Scientist: The target is a bacterial phosphohistidine phosphatase: MRHAKSAYPEGVADHDRPLAPRGQREAGLAGDWLRGQLPTIDLVLCSTATRTRETLARTGIDAPVRYVDRLYDSTPGIVIDEINGVGDEVRTLLVVGHEPTTSALALALADPETTNSDAAERISMKFPTSAMAMLRLNGSWADLELGSAQLVDFHVPR
The starting nanobody is: EVQLVESGGGVVQPGRSLRLSCAASGFTISNHFMHWVRQAPGKGLEWIGNIFYLDITFYNPSLKSLVTISRDDSTNTLYLQMNSLRAEDTAIYYCARRGYDDSSRNDDDDSLYWGKGTLVTVSS

Co-folded model of the target and the binder:
Amino acid sequence: MRHAKSAYPEGVADHDRPLAPRGQREAGLAGDWLRGQLPTIDLVLCSTATRTRETLARTGIDAPVRYVDRLYDSTPGIVIDEINGVGDEVRTLLVVGHEPTTSALALALADPETTNSDAAERISMKFPTSAMAMLRLNGSWADLELGSAQLVDFHVPR
Amino acid sequence: EVQLVESGGGVVQPGRSLRLSCAASGFTISNHFMHWVRQAPGKGLEWIGNIFYLDITFYNPSLKSLVTISRDDSTNTLYLQMNSLRAEDTAIYYCARRGYDDSSRNDDDDSLYWGKGTLVTVSS
Repeated sequence: MRHAKSAYPEGVADHDRPLAPRGQREAGLAGDWLRGQLPTIDLVLCSTATRTRETLARTGIDAPVRYVDRLYDSTPGIVIDEINGVGDEVRTLLVVGHEPTTSALALALADPETTNSDAAERISMKFPTSAMAMLRLNGSWADLELGSAQLVDFHVPR
Repeated sequence: EVQLVESGGGVVQPGRSLRLSCAASGFTISNHFMHWVRQAPGKGLEWIGNIFYLDITFYNPSLKSLVTISRDDSTNTLYLQMNSLRAEDTAIYYCARRGYDDSSRNDDDDSLYWGKGTLVTVSS
């Protein structure tokens, strides 16, 4: 999931930028959509940036959260390393992060043979704020690598 | 200033191959999603494919067997290789970069940075 629409208040560092009112609403819509899609989120990995923390809070997701500094100004490789440390008791993981890492990660994990091509095209063109890429894994979190997942869906809560 | 300049277009015979180039300036192409898009006469825009992280590429399924996207990071240049060209491949070919950036003043800016395009005419 990419963070929701953020504000640009004068004199605020990028790490500390809060959500705009639109972002607060759309993060709520994202939470509503996730609750309708099941299964329940078992763990969240969330960037330490204010806008990602506020996005997660507005979704209303009730799950354990790990706030991970490395998800701010991250790469797909860094995010995969964090996911590789997730325990097998977790069935459904949410990652809340930033562009371009969210789109790059979704496409890097996707197996080109099994991927929903419409989702891949949409992600390639734009990953809007509050949008979510949904992937299915065939193995453990420790075995997650490039091309090892199926990109199933891409949702923009608007 | 972000600039994209396509080159390598021209008239080619059916069944031939052609390589297009896109010279990028004002940014590092390996840090962005880069796209090739074409527009045939009287048609809408058709997405060809992209390249990004670790040279991972996605293609339009209808064009996948005919095209290859690559880049050279040392020259900051994007390439489109086209093989077995057909008359229906006659189009203006554009390279494009996504306009998103989390540090920009507009997180939802869906503008693309477009090149001026290069014309490919497939004709006997």
Where do they meet?

Colleague: Numbering each chain sequentially, the binder's CDR1 and CDR2 cover a helical patch around target A104, L107 and S124. CDR3 reaches polar loops bearing target R2, K5 and E99. The structures, and every verdict on binding, are computed rather than measured.

Scientist: What does R98I+D107Y do? Binder R98 forms a salt bridge with target E99, while binder D107 pairs with target R17 and hydrogen-bonds to R2, S6 and Y8.

Colleague: It is predicted to bind far more weakly. No reliable pose emerges, but losing both charged partners may explain it.

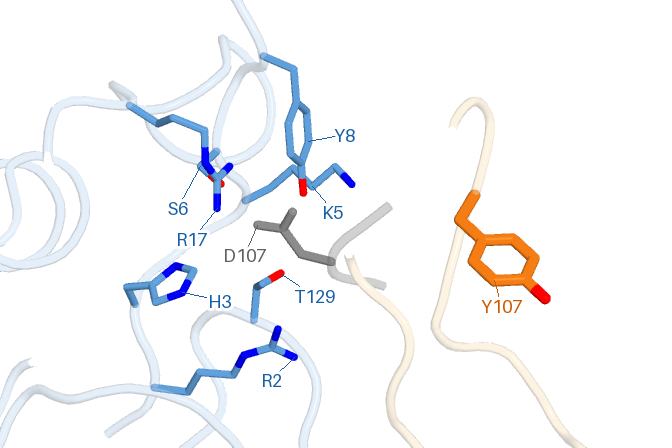
D107Y overlaid on the parent pose near target S6, Y8 and R17, with the old side chain gray, the new orange and target residues blue. The close-ups each come from a single predicted structure, whose polar contacts are dashed; some don't hold up in repeat predictions, and the text doesn't count them.

Scientist: And I56Y+D107K? Binder I56 rests against target A108, and D107 again gives up target R17.

Colleague: Predicted binding diminishes, and the pose is uncertain. Lysine might be repelled by the basic target residues, though tyrosine could contribute too.

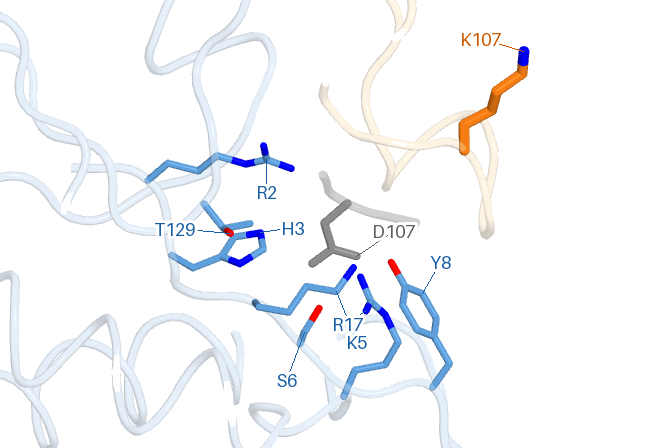
D107K overlaid on the parent pose near target R2, K5 and R17.

Scientist: Binder Y53 lies against target P76. What about Y53V?

Colleague: Predicted binding is about the same, so the parent sequence stays. Valine only grazes the proline, but binder F52 gains contact with target L107 and A108, perhaps compensating.

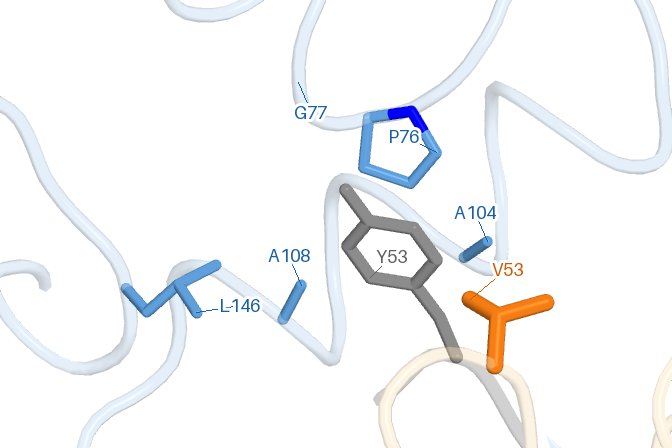
Y53V beside target P76 and A108.

Scientist: I56W+F58L changes the residue touching target A108 and the ring covering target L107, A110 and A120. How does it fare?

Colleague: It is predicted to bind more weakly, with no dependable pose. Leucine may cover that patch less well, or tryptophan may crowd its neighbors.

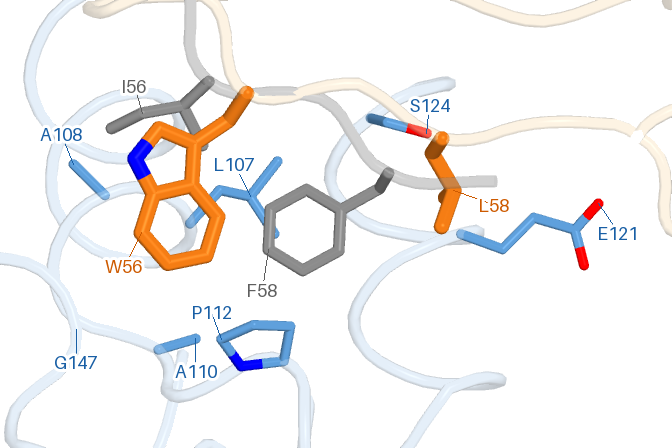
I56W+F58L near target L107, A108 and A110.

Scientist: What of Y100F, where the binder's tyrosine meets target P100?

Colleague: Binding is expected to hold steady. Phenylalanine just brushes target E99 and P100, suggesting the hydroxyl adds little.

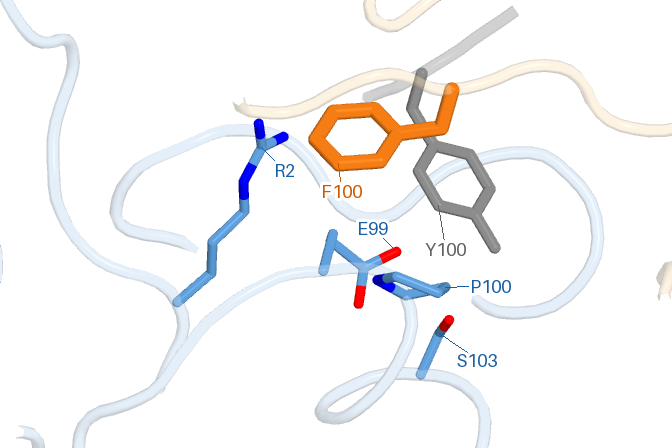
Y100F beside target E99 and P100.

Scientist: Does D107Q matter, given the aspartate's salt bridge to target R17?

Colleague: Predicted binding hardly moves. The bridge goes, but glutamine keeps hydrogen bonds to target R2, S6 and Y8, so the negative charge seems dispensable.

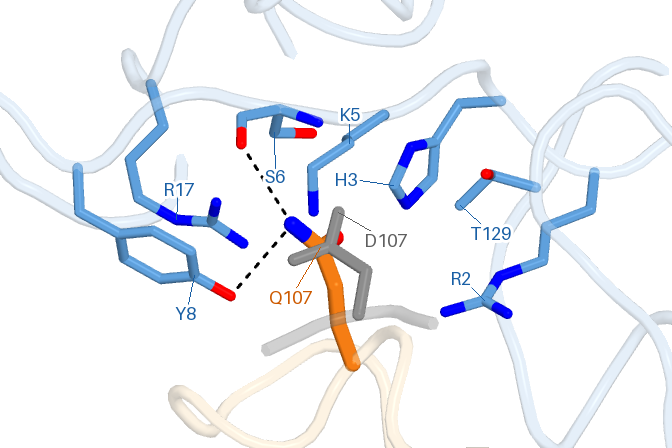
D107Q among target R2, S6, Y8 and R17.

Scientist: And R105L+D107W? Binder R105 skims target Y8, beside the polar network of binder D107.

Colleague: This pair is predicted to diminish binding. Its pose is unresolved; tryptophan may fit that network poorly, but the replacements cannot be separated.

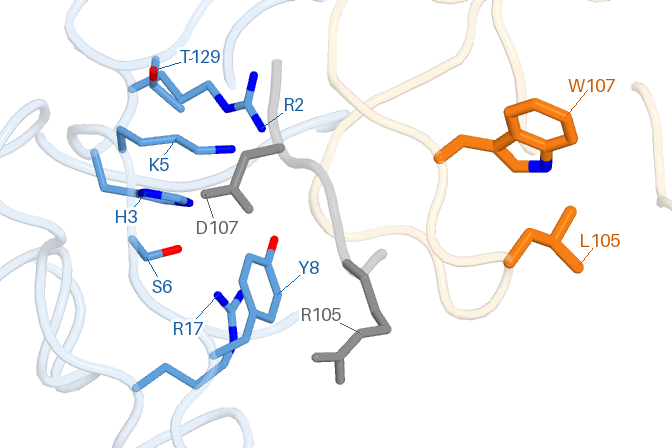
R105L+D107W overlaid on the parent pose near target S6 and Y8.

Scientist: Binder H35 hydrogen-bonds to the backbone of target S124 and touches M125. What does H35F do?

Colleague: It leaves predicted binding roughly unchanged. The hydrogen bond goes, but phenylalanine still touches target M125, and binder F33 and W47 gain contact with target S124, possibly offsetting the loss.

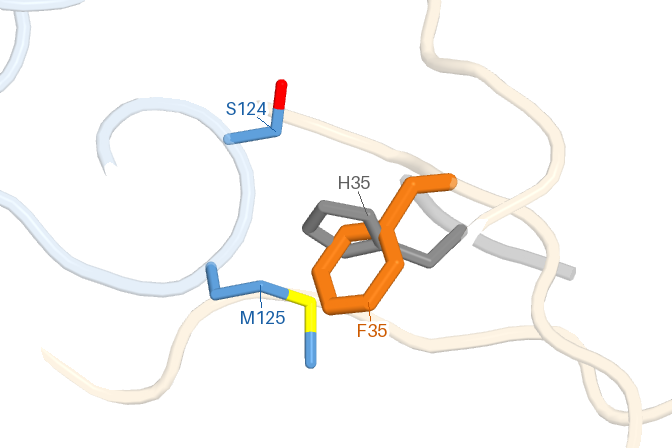
H35F beside target S124 and M125.

Scientist: What about R98Y+R105W? Binder R98 bonds to target E99, S103 and I123, while R105 lightly touches target Y8.

Colleague: The variant is predicted to bind more weakly. Without a trustworthy pose, contacts cannot say which replacement is responsible.

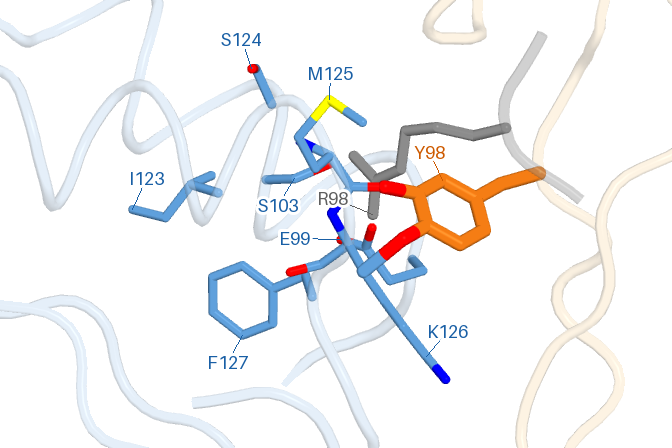
R98Y near target E99, S103 and I123.

Scientist: Next is Y53Q+D108Y. Binder Y53 touches target P76, and binder D108 pairs with target R22 and hydrogen-bonds to T129.

Colleague: That is predicted to diminish binding greatly, leaving no clear pose. Losing the aspartate's polar partners is a plausible cause, perhaps compounded by glutamine.

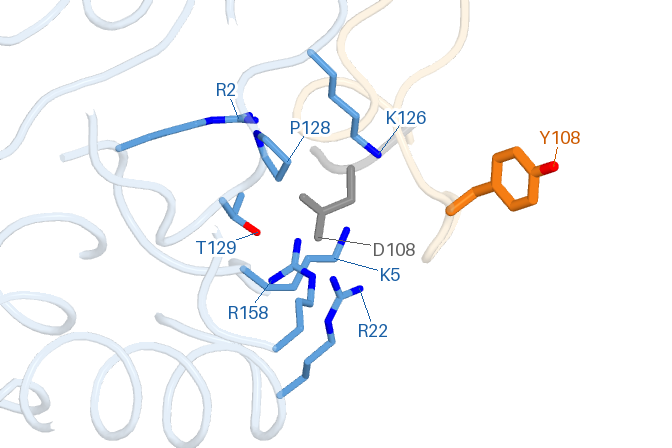
D108Y overlaid on the parent pose near target R22 and T129.

Scientist: And R98Y alone, replacing the arginine paired with target E99?

Colleague: Predicted binding is about level. Tyrosine only brushes target M125 and K126, while binder Y100 picks up target R2 and K126, perhaps compensating. The earlier loss with R98Y+R105W therefore likely reflects R105W or the combination.

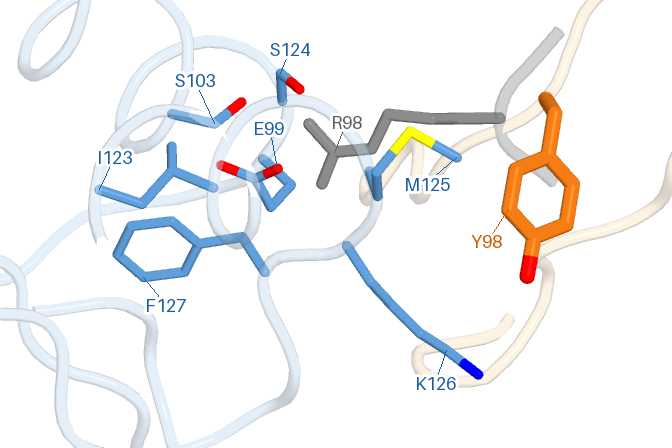
R98Y near target E99, M125 and K126.

Scientist: What does D108W do at the position bonded to target R22 and T129?

Colleague: It is predicted to bind more weakly, so the starting design remains the parent sequence. The pose is uncertain, but a bulky ring probably cannot replace a carboxylate beside arginine.

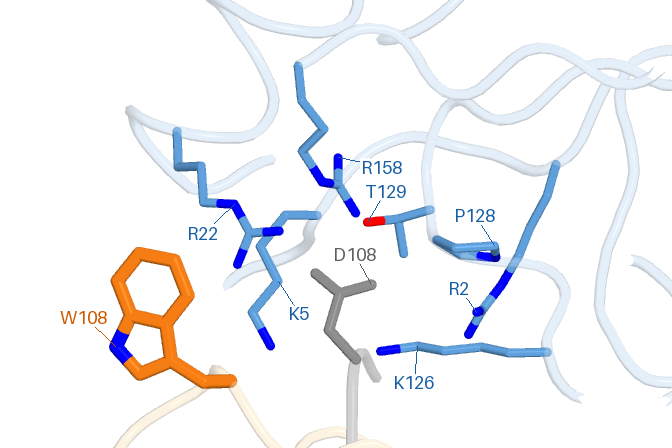
D108W overlaid on the parent pose near target R22 and T129.

Scientist: How about Y53W+L112F? Those binder residues touch target P76 and M125, respectively.

Colleague: This step is predicted to boost binding and gives the new parent sequence. Both residues keep their partners, while binder D107 switches its salt bridge from target R17 to K5. Larger rings may bury more nonpolar surface, though neither earns the credit alone.

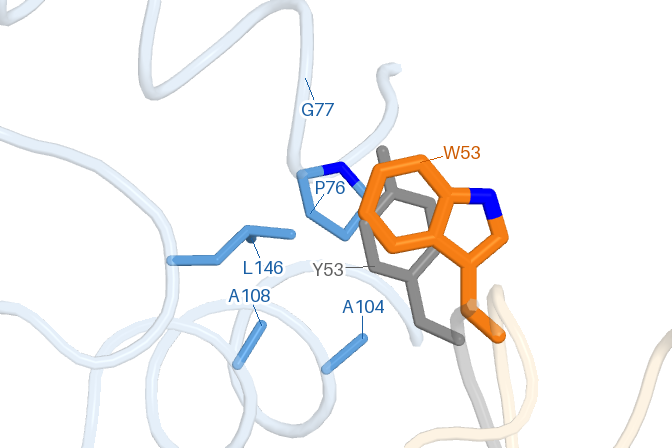
Y53W near target P76, G77 and L146.

Scientist: And N50Y+Y100A? Binder N50 hydrogen-bonds to target S124, and Y100 lies against target E99 and P100.

Colleague: It is predicted to bind more weakly than the new parent sequence. Binder Y50 touches target L107 and S124 without the hydrogen bond, A100 has no lasting contact, and binder F58 loses target L107. Any of these losses could matter.

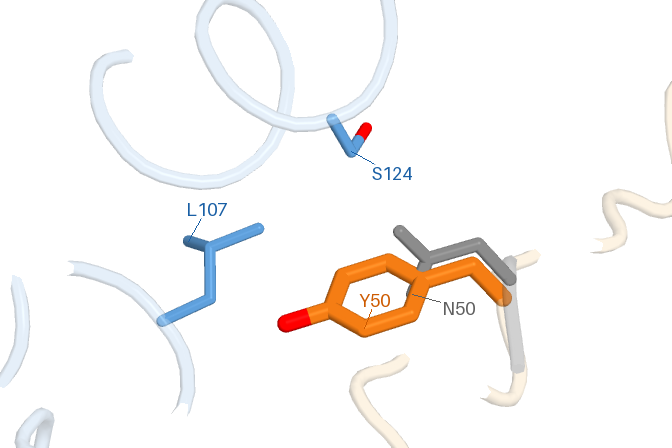
N50Y beside target L107 and S124.

Scientist: What about F58W+R98N? Binder F58 covers target L107, A110 and A120, while R98 bonds to target E99, S103 and I123.

Colleague: The variant is predicted to bind more tightly, and both replacements carry forward. Tryptophan keeps the ring's contacts, adds target P112 and T115, and hydrogen-bonds to the L107 backbone. Asparagine scarcely reaches target S124 and M125, so the contacts point toward tryptophan without isolating it.

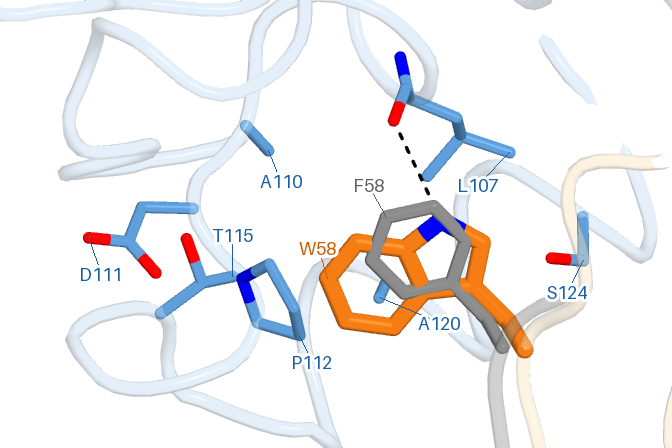
F58W among target L107, P112, T115 and A120.

Scientist: N98R returns that lightly touching asparagine to arginine. What follows?

Colleague: It is predicted to boost binding, and the result becomes the parent sequence. Arginine regains the salt bridge to target E99 and hydrogen-bonds to target S103 and the I123 and S124 backbones, probably thanks to its reach and charge. Only F58W remains from these two steps, which supports its benefit.

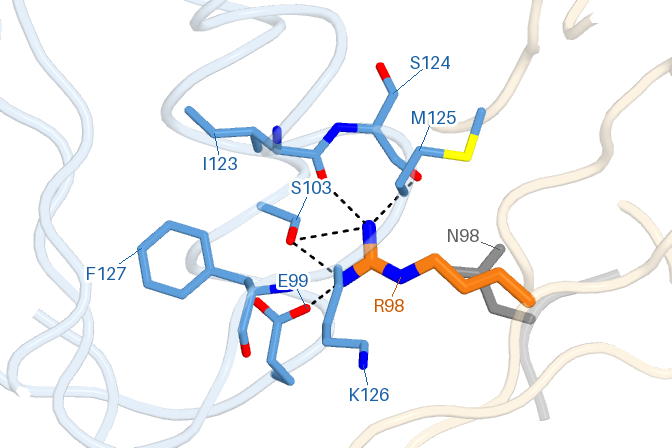
N98R among target E99, S103, I123 and S124.

Scientist: And N31S+W53Y? Binder N31 has no stable contact, while W53 now touches target P76, G77, A108 and L146.

Colleague: Predicted binding is similar, so the parent sequence stands. Serine also makes no stable contact. Tyrosine keeps target P76 and hydrogen-bonds to the G77 backbone, perhaps making up for its smaller surface.

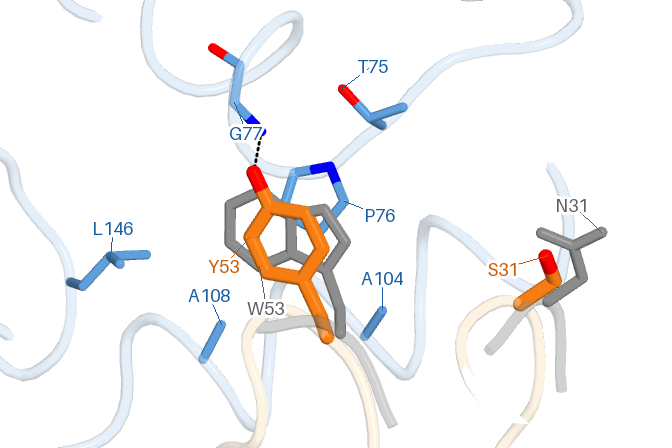
N31S+W53Y with target P76, G77 and A108.

Scientist: What of I56L+R98T? Binder I56 meets target A108, and R98 holds its network around target E99.

Colleague: It is predicted to bind far more weakly. Leucine still touches target A108, but threonine makes no lasting contact. Losing the arginine network is the likelier cause, although leucine may contribute.

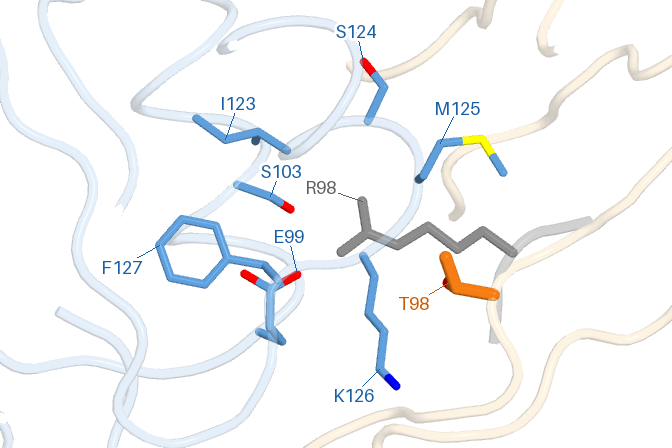
R98T near target E99, S103 and S124.

Scientist: Which design comes out best?

Colleague: The one carrying Y53W+F58W+L112F, predicted to bind far more tightly than the start: EVQLVESGGGVVQPGRSLRLSCAASGFTISNHFMHWVRQAPGKGLEWIGNIFWLDITWYNPSLKSLVTISRDDSTNTLYLQMNSLRAEDTAIYYCARRGYDDSSRNDDDDSFYWGKGTLVTVSS

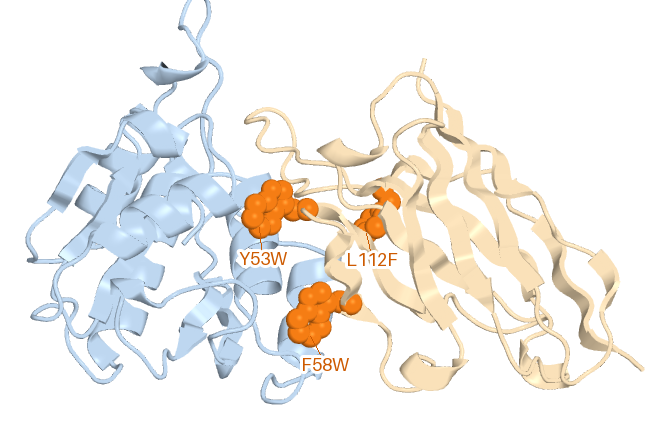
The final complex, with the target pale blue, the binder pale orange and Y53W+F58W+L112F as orange spheres.

Scientist: So what does this target want from a binder?

Colleague: The predictions favor aromatic side chains over its nonpolar patches. Tryptophan at binder position 58, beside target L107, has the clearest support. Tryptophan or tyrosine suits position 53 over target P76, alongside phenylalanine at 112 against target M125. Arginine is favored at 98, reaching target E99 and nearby backbone, though tyrosine is tolerated in the starting design.

They also favor keeping binder N50 and a ring at 100, which are only lost together. Aspartate or glutamine suits 107, and aspartate suits 108, although neither position features in the final modelled interface, so their role is less certain. The predictions argue against bulky rings at 108 and, on evidence from paired replacements, against aromatics or lysine at 107, large rings at 56 and short side chains at 98.